Design review of a minibinder against a pyrrolo-quinoline quinone repeat protein

The target was a pyrrolo-quinoline quinone repeat domain-containing protein from a Bacteroidota bacterium, possibly a single domain of it.

Target sequence: MNGACAIYKGRAVFGGCDGYLHMVNAADGAPVASLEISTYVASSACVDANFAYVGDYDGRFSAVDLEAKRVGWTFVNQEAGLPFIGSPAVAGDHVYIGNRDKFVYCLNKKDGKQVWRYNTGSRVDASPVVIGSRLLVANMRGDVILLDRDSGEPLWTYELGTPIHTNPAVVDGRIYVAGEDGRVYCFGQKSGL

The site lay mostly on the target's C-terminal strands and neighbouring loops. The 63-residue starting binder paired its first strand with target residues V184 to G188 and laid its first helix across A169, V171 and Y176. All structures and changes in binding were computed, and none was confirmed by measurement.

Starting design: MDFFYIYVIDLLYPKNPDSDDKSLDELYLILSKLVKLLLKSGKDSAWFWVGDYVFKVRAIYIN

Here is the predicted structure of the unmutated complex.
Amino acid sequence: MNGACAIYKGRAVFGGCDGYLHMVNAADGAPVASLEISTYVASSACVDANFAYVGDYDGRFSAVDLEAKRVGWTFVNQEAGLPFIGSPAVAGDHVYIGNRDKFVYCLNKKDGKQVWRYNTGSRVDASPVVIGSRLLVANMRGDVILLDRDSGEPLWTYELGTPIHTNPAVVDGRIYVAGEDGRVYCFGQKSGL
Amino acid sequence: MDFFYIYVIDLLYPKNPDSDDKSLDELYLILSKLVKLLLKSGKDSAWFWVGDYVFKVRAIYIN
């Protein structure tokens, strides 16, 4: 089982290599529900309100109604079959997720319709990070990219030269990414650090 | 929005630590403190000892 579990009303919500989204009692692990999503769920689920958002290896990205215990909608990109690996991020009316087709997608969280997509130029395995009005994306080429969260327009890009597949973080107004070269890179303004 | 500095952080000792029980979140909190200390010092690089670990933090102009 890769990725962290999400929590919903005292229940752990997670996907796995069996292709199911599982919900268990967080205190004792007792099964609450299991719902078949695909053949293999690779990403961590993200829970917002009554929905879990999860990508899979078959190239589907699904919103699952945790109360009704059914899939609410499914998004499939035009290059179906390329996996969604990272965890999604949710903010406002949108959900954001990267794909191995090199795009990061912004979808309407209620109906799964694409709001925008941005071609990062390389596979996106790392989870995107919402930073106020911006979205931080890192890809397997080692690009660190800030996008306008509403439009998908690039605001800033830097190439580290090492793949990034771990989740970036923001601490005290600075961005931290761990490269596959074993280093940590922190981005900040000189005076605003 | 322009970033003017990148801070490159290396773990110098131990090179292959047996104690890898720190989460990535805990690591980033420690490293944030080291970046602040480097900035306060006015230096472009410094070595920091945190417990049994040695880090090198380097500031590099990127824009």
């Amino acid at each position: 089982m890769n990725g962290a579990c999400a929590i919903y009303k005292g229940r752990a919500v997670f996907g796995g290599c069996d292709g199911y989204l599982h919900m268990v009692n967080a205190a004792d692990g007792a099964p609450v529900a299991s719902l078949e999503i695909s053949t293999y769920v690779a990403s961590s689920a993200c829970v917002d309100a009554n929905f879990a958002y999860v990508g899979d290896y078959d190239g589907r990205f699904s919103a699952v109604d945790l109360e009704a215990k059914r899939v609410g909608w499914t998004f499939v990109n035009q290059e179906a079959g390329l996996p969604f690996i990272g965890s999604p991020a949710v903010a406002g009316d949108h959900v954001y997720i990267g794909n191995r087709d090199k795009f990061v997608y912004c979808l309407n969280k209620k109906d799964g319709k694409q709001v925008w997509r941005y071609n990062t130029g390389s596979r996106v395995d790392a989870s995107p990070v919402v930073i106020g009005s911006r979205l931080l994306v890192a890809n397997m080429r080692g690009d660190v990219i800030l996008l306008d969260r509403d439009s998908g327009e690039p605001l800033w890009t830097y190439e580290l030269g090492t793949p990034i597949h771990t989740n970036p973080a923001v601490v005290d107004g600075r961005i931290y990414v761990a490269g596959e070269d074993g280093r940590v890179y922190c981005f900040g303004q000189k005076s605003g650090l | 929005m322009d970033f003017f500095y990148i801070y490159v952080i290396d773990l110098l000792y131990p090179k292959n630590p047996d104690s890898d029980d720190k989460s990535l979140d805990e690591l980033y909190l420690i490293l944030s403190k080291l970046v602040k200390l480097l900035l306060k010092s006015g230096k472009d690089s410094a070595w920091f000892w945190v417990g049994d670990y040695v880090f090198k933090v380097r500031a590099i102009y990127i824009n």

Substitutions always refer to the binder, and each variant was compared with the working design, the best one up to that point.

With I9→W, the binder was predicted to bind less strongly. I9, on the first strand, had packed against target V184 and hydrogen-bonded to its backbone. Tryptophan did neither and only grazed target R183, while binder Y5 lost its backbone bond to target G188. The large ring probably disturbed the strand pairing.

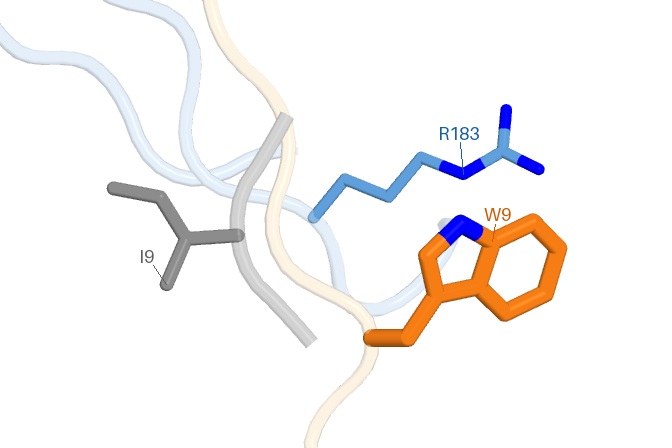
I9→W near target R183, with the old binder overlaid on the new pose, the old side chain gray, the new one orange and target residues blue. Throughout, dashed lines are the polar contacts of just the one model drawn; a bond that most other predictions lack is treated as absent in the text.

Y7→R/Y28→F came out behind the working design in the prediction. On the strand, arginine gave up the backbone bond and packing that Y7 had made with target C186. On the helix, phenylalanine still covered target A169, Y176 and V184 but lacked the hydroxyl to bond with the A178 backbone. Either loss could have mattered.

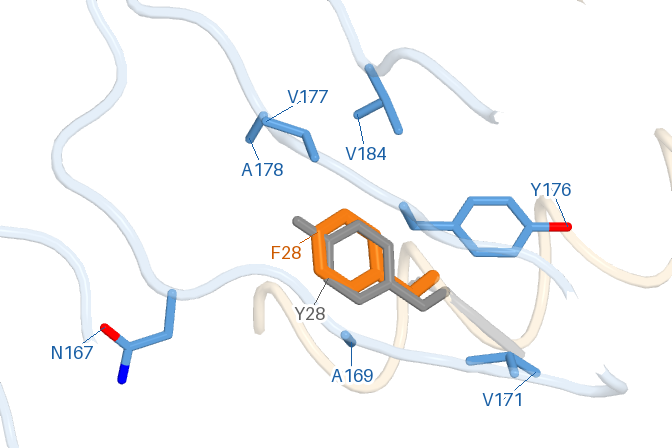
Y28→F with target N167, A169, V171, Y176, V177, A178 and V184.

Incorporating L24→P/V35→Q was predicted to reduce affinity greatly. L24 had only brushed target T166 and N167, and V35 had rested against target R174. The variant could not be placed reliably on the target. Proline may have distorted the helix, although the glutamine could not be cleared of blame.

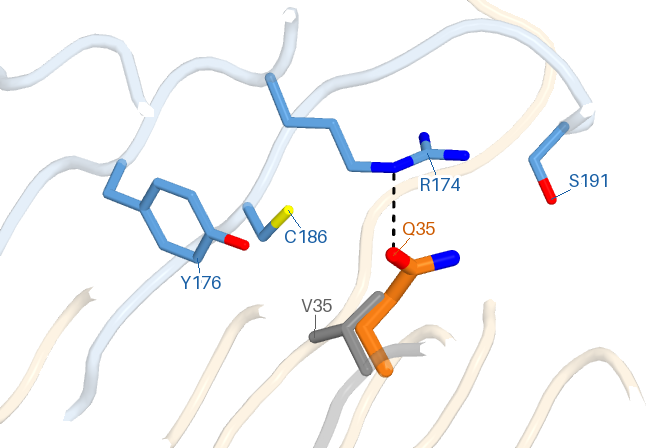
V35→Q with target R174, Y176, C186 and S191.

With F3→T, modelled binding was weaker. F3, in the N-terminal loop, had filled a hydrophobic patch formed by target L146, W156, I175, F187 and G188. The small, polar threonine left that patch and made only a backbone bond to target K190.

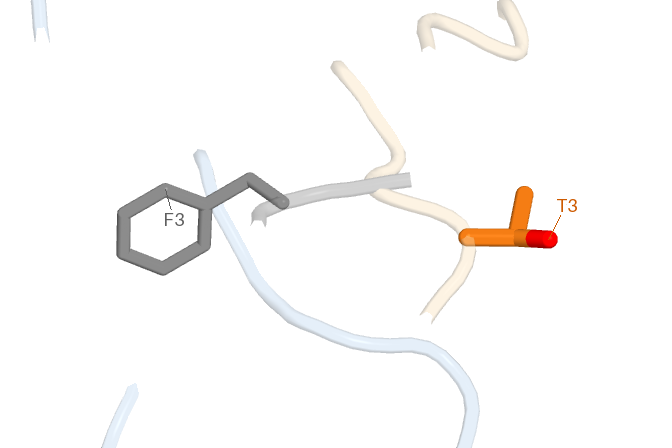
F3→T, with the old binder overlaid on the new pose and no target residue close enough to draw.

L31→W was predicted to trail the working design. L31 had packed from the helix onto target V184. Tryptophan also reached target Y176, but binder Y28 lost its hold on target V184 and A178, suggesting that the larger ring crowded its neighbour.

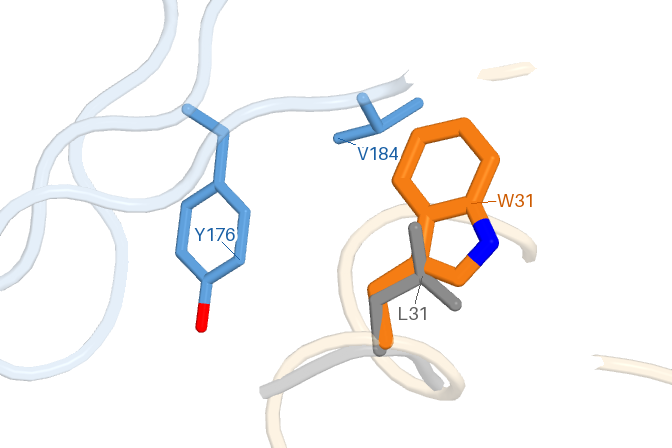
L31→W with target Y176 and V184.

Incorporating F3→L/S32→F/L39→K cut predicted affinity sharply, and no dependable binding arrangement emerged. F3 had occupied the hydrophobic patch, S32 had hydrogen-bonded to target D172, and L39 had lain near target R174 and K190. A bulky ring at a polar contact, or a positive charge beside two others, could explain the result, but neither was tested alone.

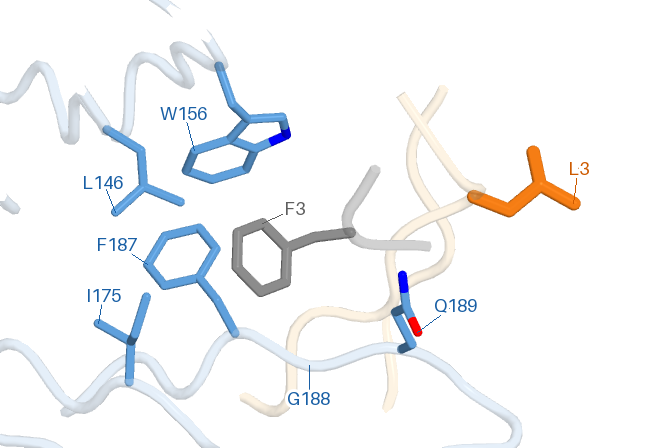
F3→L, with the variant overlaid on the earlier pose, and target L146, W156, I175, F187, G188 and Q189.

With K36→Q, the binder was expected to bind about as strongly. The helix traded a salt bridge with target D172 for a hydrogen bond to the same residue, so the charge appeared dispensable.

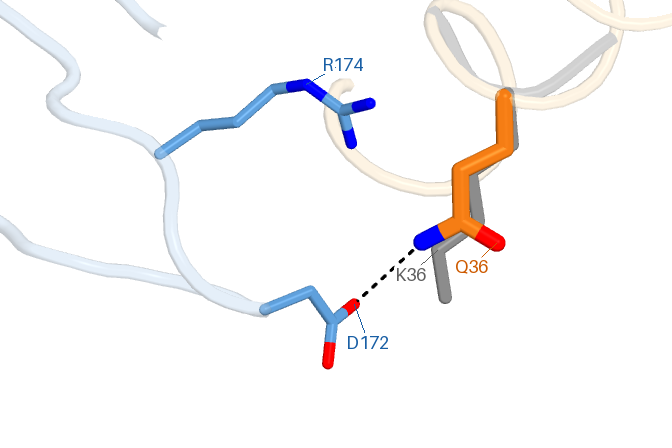
K36→Q with target D172 and R174.

F4→L/Y28→R fell behind in the computed comparison. Leucine loosened the strand's contact with target Q189. Arginine reached target A169 and V171 but surrendered tyrosine's contacts with Y176, V184 and A178. Although binder L24 moved onto part of that surface, a flexible, charged side chain probably covered it less well than a ring.

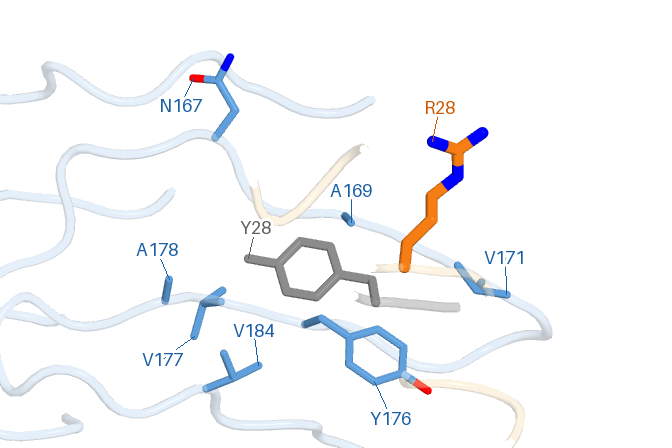
Y28→R with target N167, A169, V171, Y176, V177, A178 and V184.

Incorporating F3→T/Y5→Q left predicted affinity about the same. Threonine again vacated the hydrophobic patch, and glutamine kept the backbone bond to target G188 while losing the packing on K190. Binder F4 gained contacts with target L146 and G188, perhaps compensating, but the contacts did not fully explain why the pair fared better than F3→T alone.

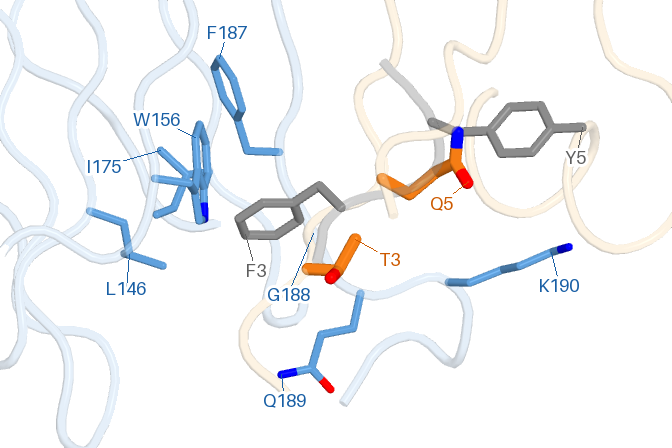
F3→T/Y5→Q with target L146, W156, I175, F187, G188, Q189 and K190.

With I6→L, the binder was predicted to bind more strongly. Leucine kept this strand position's contacts with target Y158, Y185 and F187 and added L160, while binder F4 gained a backbone bond to target G188. Branching farther from the backbone apparently suited this hydrophobic surface. The variant became the working design.

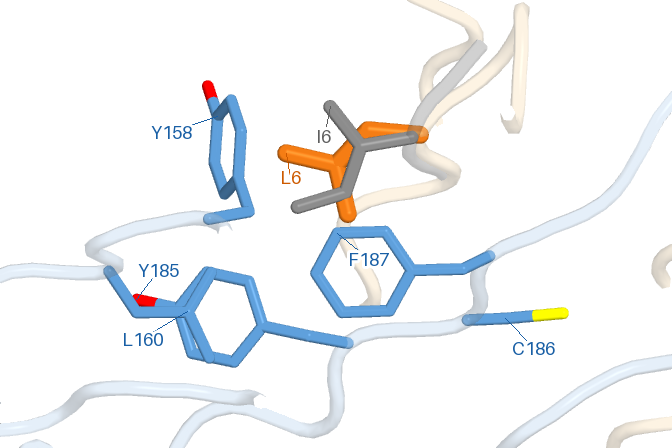
I6→L with target Y158, L160, Y185, C186 and F187.

I62→F came out behind that design in the prediction. In the C-terminal loop, phenylalanine added target W156 to isoleucine's contacts with Y158 and F187. However, binder L6 lost target L160 and binder Y28 lost its bond to target A178, so the extra bulk may have shifted the fit elsewhere.

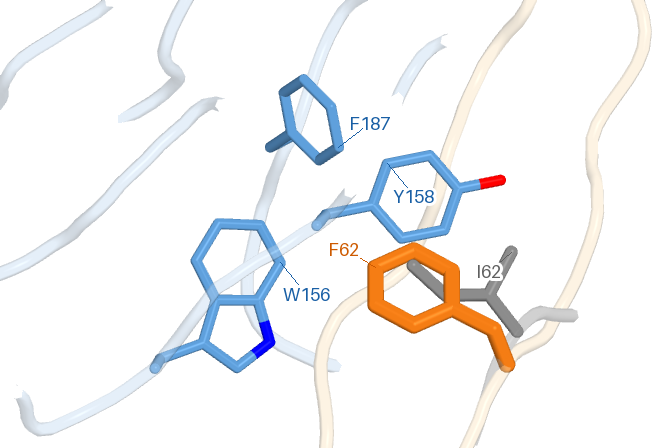
I62→F with target W156, Y158 and F187.

Incorporating S32→N/L39→I boosted predicted affinity. Asparagine kept serine's contacts with target V171 and D172, packed against Y176, and added hydrogen bonds to R174 and Y176. Isoleucine lay against target K190, as leucine had. An amide that both donates and accepts hydrogen bonds plausibly suited this polar spot, though its effect was not isolated. Both substitutions were carried forward.

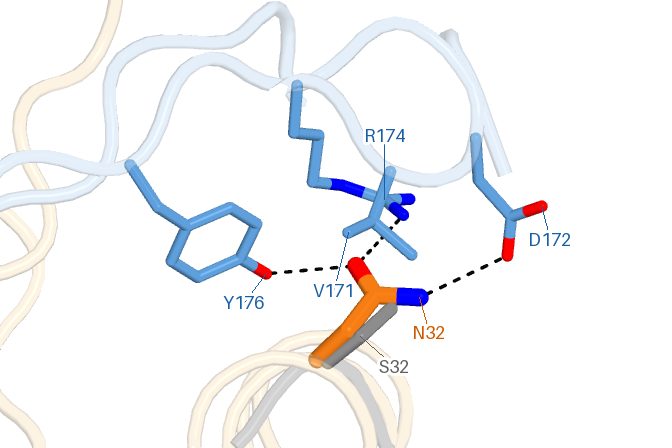
S32→N with target V171, D172, R174 and Y176.

With F3→L/Y7→W/L31→A, modelled binding was stronger. By then F3 lay outside the hydrophobic patch, and leucine settled into it against target L146, W156, I175 and F187. Tryptophan kept the backbone bond to target C186 and extended its packing over G188, Q189 and K190. Alanine touched target Y176 instead of V184 and perhaps made room for binder Y28, which gained contacts with target N167 and V177. The credit could not be divided, and all three entered the working design.

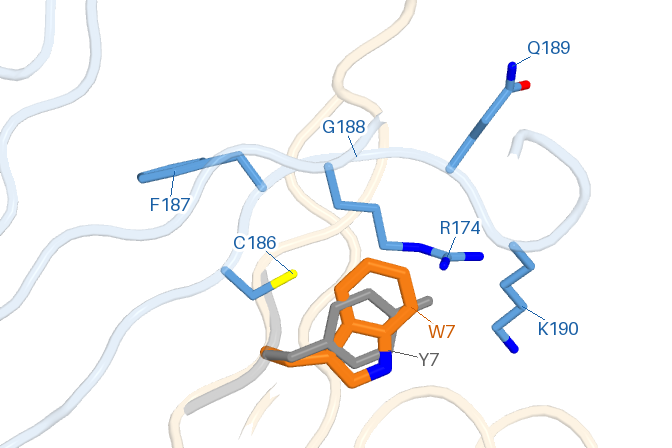
Y7→W with target R174, C186, F187, G188, Q189 and K190.

L6→A/V8→E/A31→V was predicted to fall far behind. Alanine at position 6 retained only target F187 of leucine's partners. Glutamate stayed on target Y185 but lost valine's packing on R183 and formed no salt bridge in return. Valine at 31 still touched target Y176. Loss of hydrophobic packing along the strand seemed the likeliest cause.

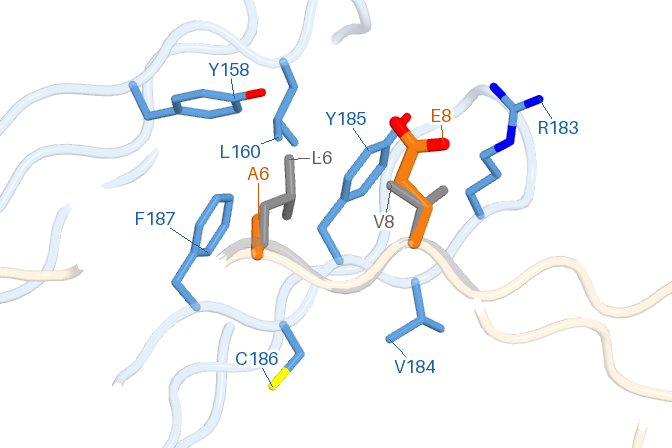
L6→A/V8→E with target Y158, L160, R183, V184, Y185, C186 and F187.

Incorporating Y28→F/I30→V hardly altered predicted affinity. Phenylalanine lost the hydrogen bonds to the target N167 and A178 backbones but preserved the ring's packing, and position 30 had no lasting target contact either way. The ring thus seemed more important than its hydroxyl, which cast suspicion on Y7→R in the earlier pair, albeit in a different background.

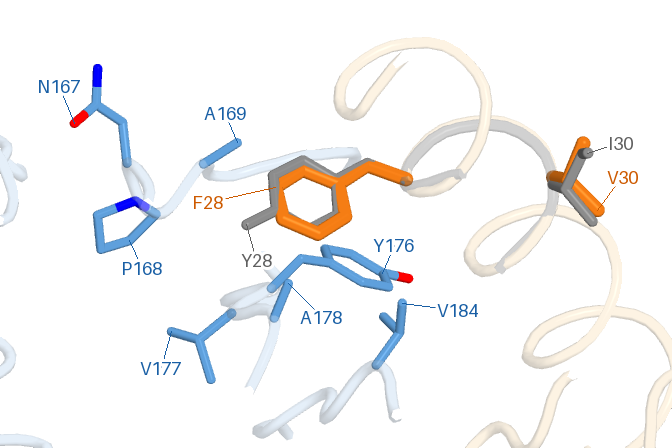
Y28→F/I30→V with target N167, P168, A169, Y176, V177, A178 and V184.

With F4→N/W7→Y, the binder was expected to bind about as strongly. Both positions kept their backbone bonds, to target G188 and C186 respectively, although tyrosine lost tryptophan's wider packing. Small gains elsewhere may have compensated, or that extra reach may have mattered little.

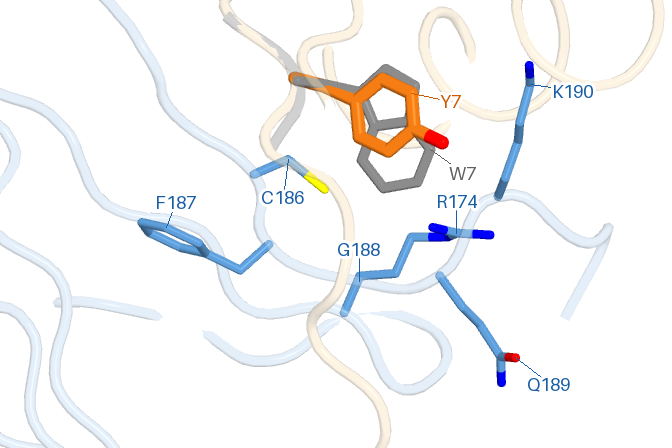
W7→Y with target R174, C186, F187, G188, Q189 and K190.

The best design therefore carried F3→L/I6→L/Y7→W/L31→A/S32→N/L39→I. It was predicted to bind far better than the starting design, with a confidently modelled interface.

Final design: MDLFYLWVIDLLYPKNPDSDDKSLDELYLIANKLVKLLIKSGKDSAWFWVGDYVFKVRAIYIN

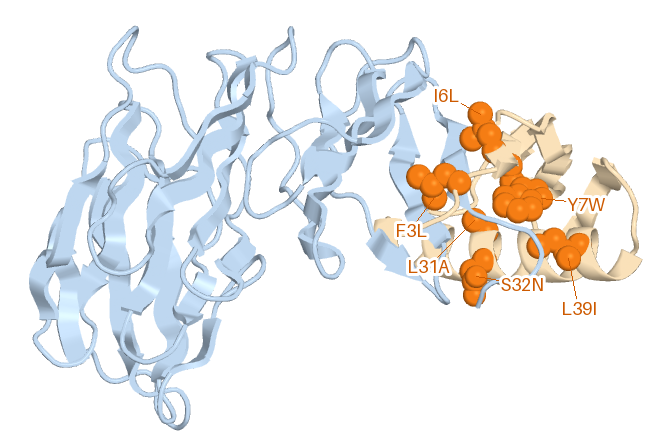
The final complex, with the target pale blue, the binder pale orange and side chains that differ from the start as orange spheres.

Overall, the predictions favored a binder whose first strand stayed paired with target V184, C186 and G188. Along that strand and the preceding loop, they favored leucine at 6 against target Y158, L160, Y185 and F187, an aromatic ring at 7, compact hydrophobic residues at 8 and 9, and a hydrophobic residue at 3 for the patch around target W156. On the helix, they favored an aromatic ring at 28 over target A169, Y176 and V184, a small neighbour at 31, and polar side chains at 32 and 36 facing target D172. They disfavored added bulk at binder positions 9, 31 and 62. On the weaker evidence of combined substitutions, they also argued against shrinking position 6, placing charges at 7, 8 or 28, and putting proline in the helix.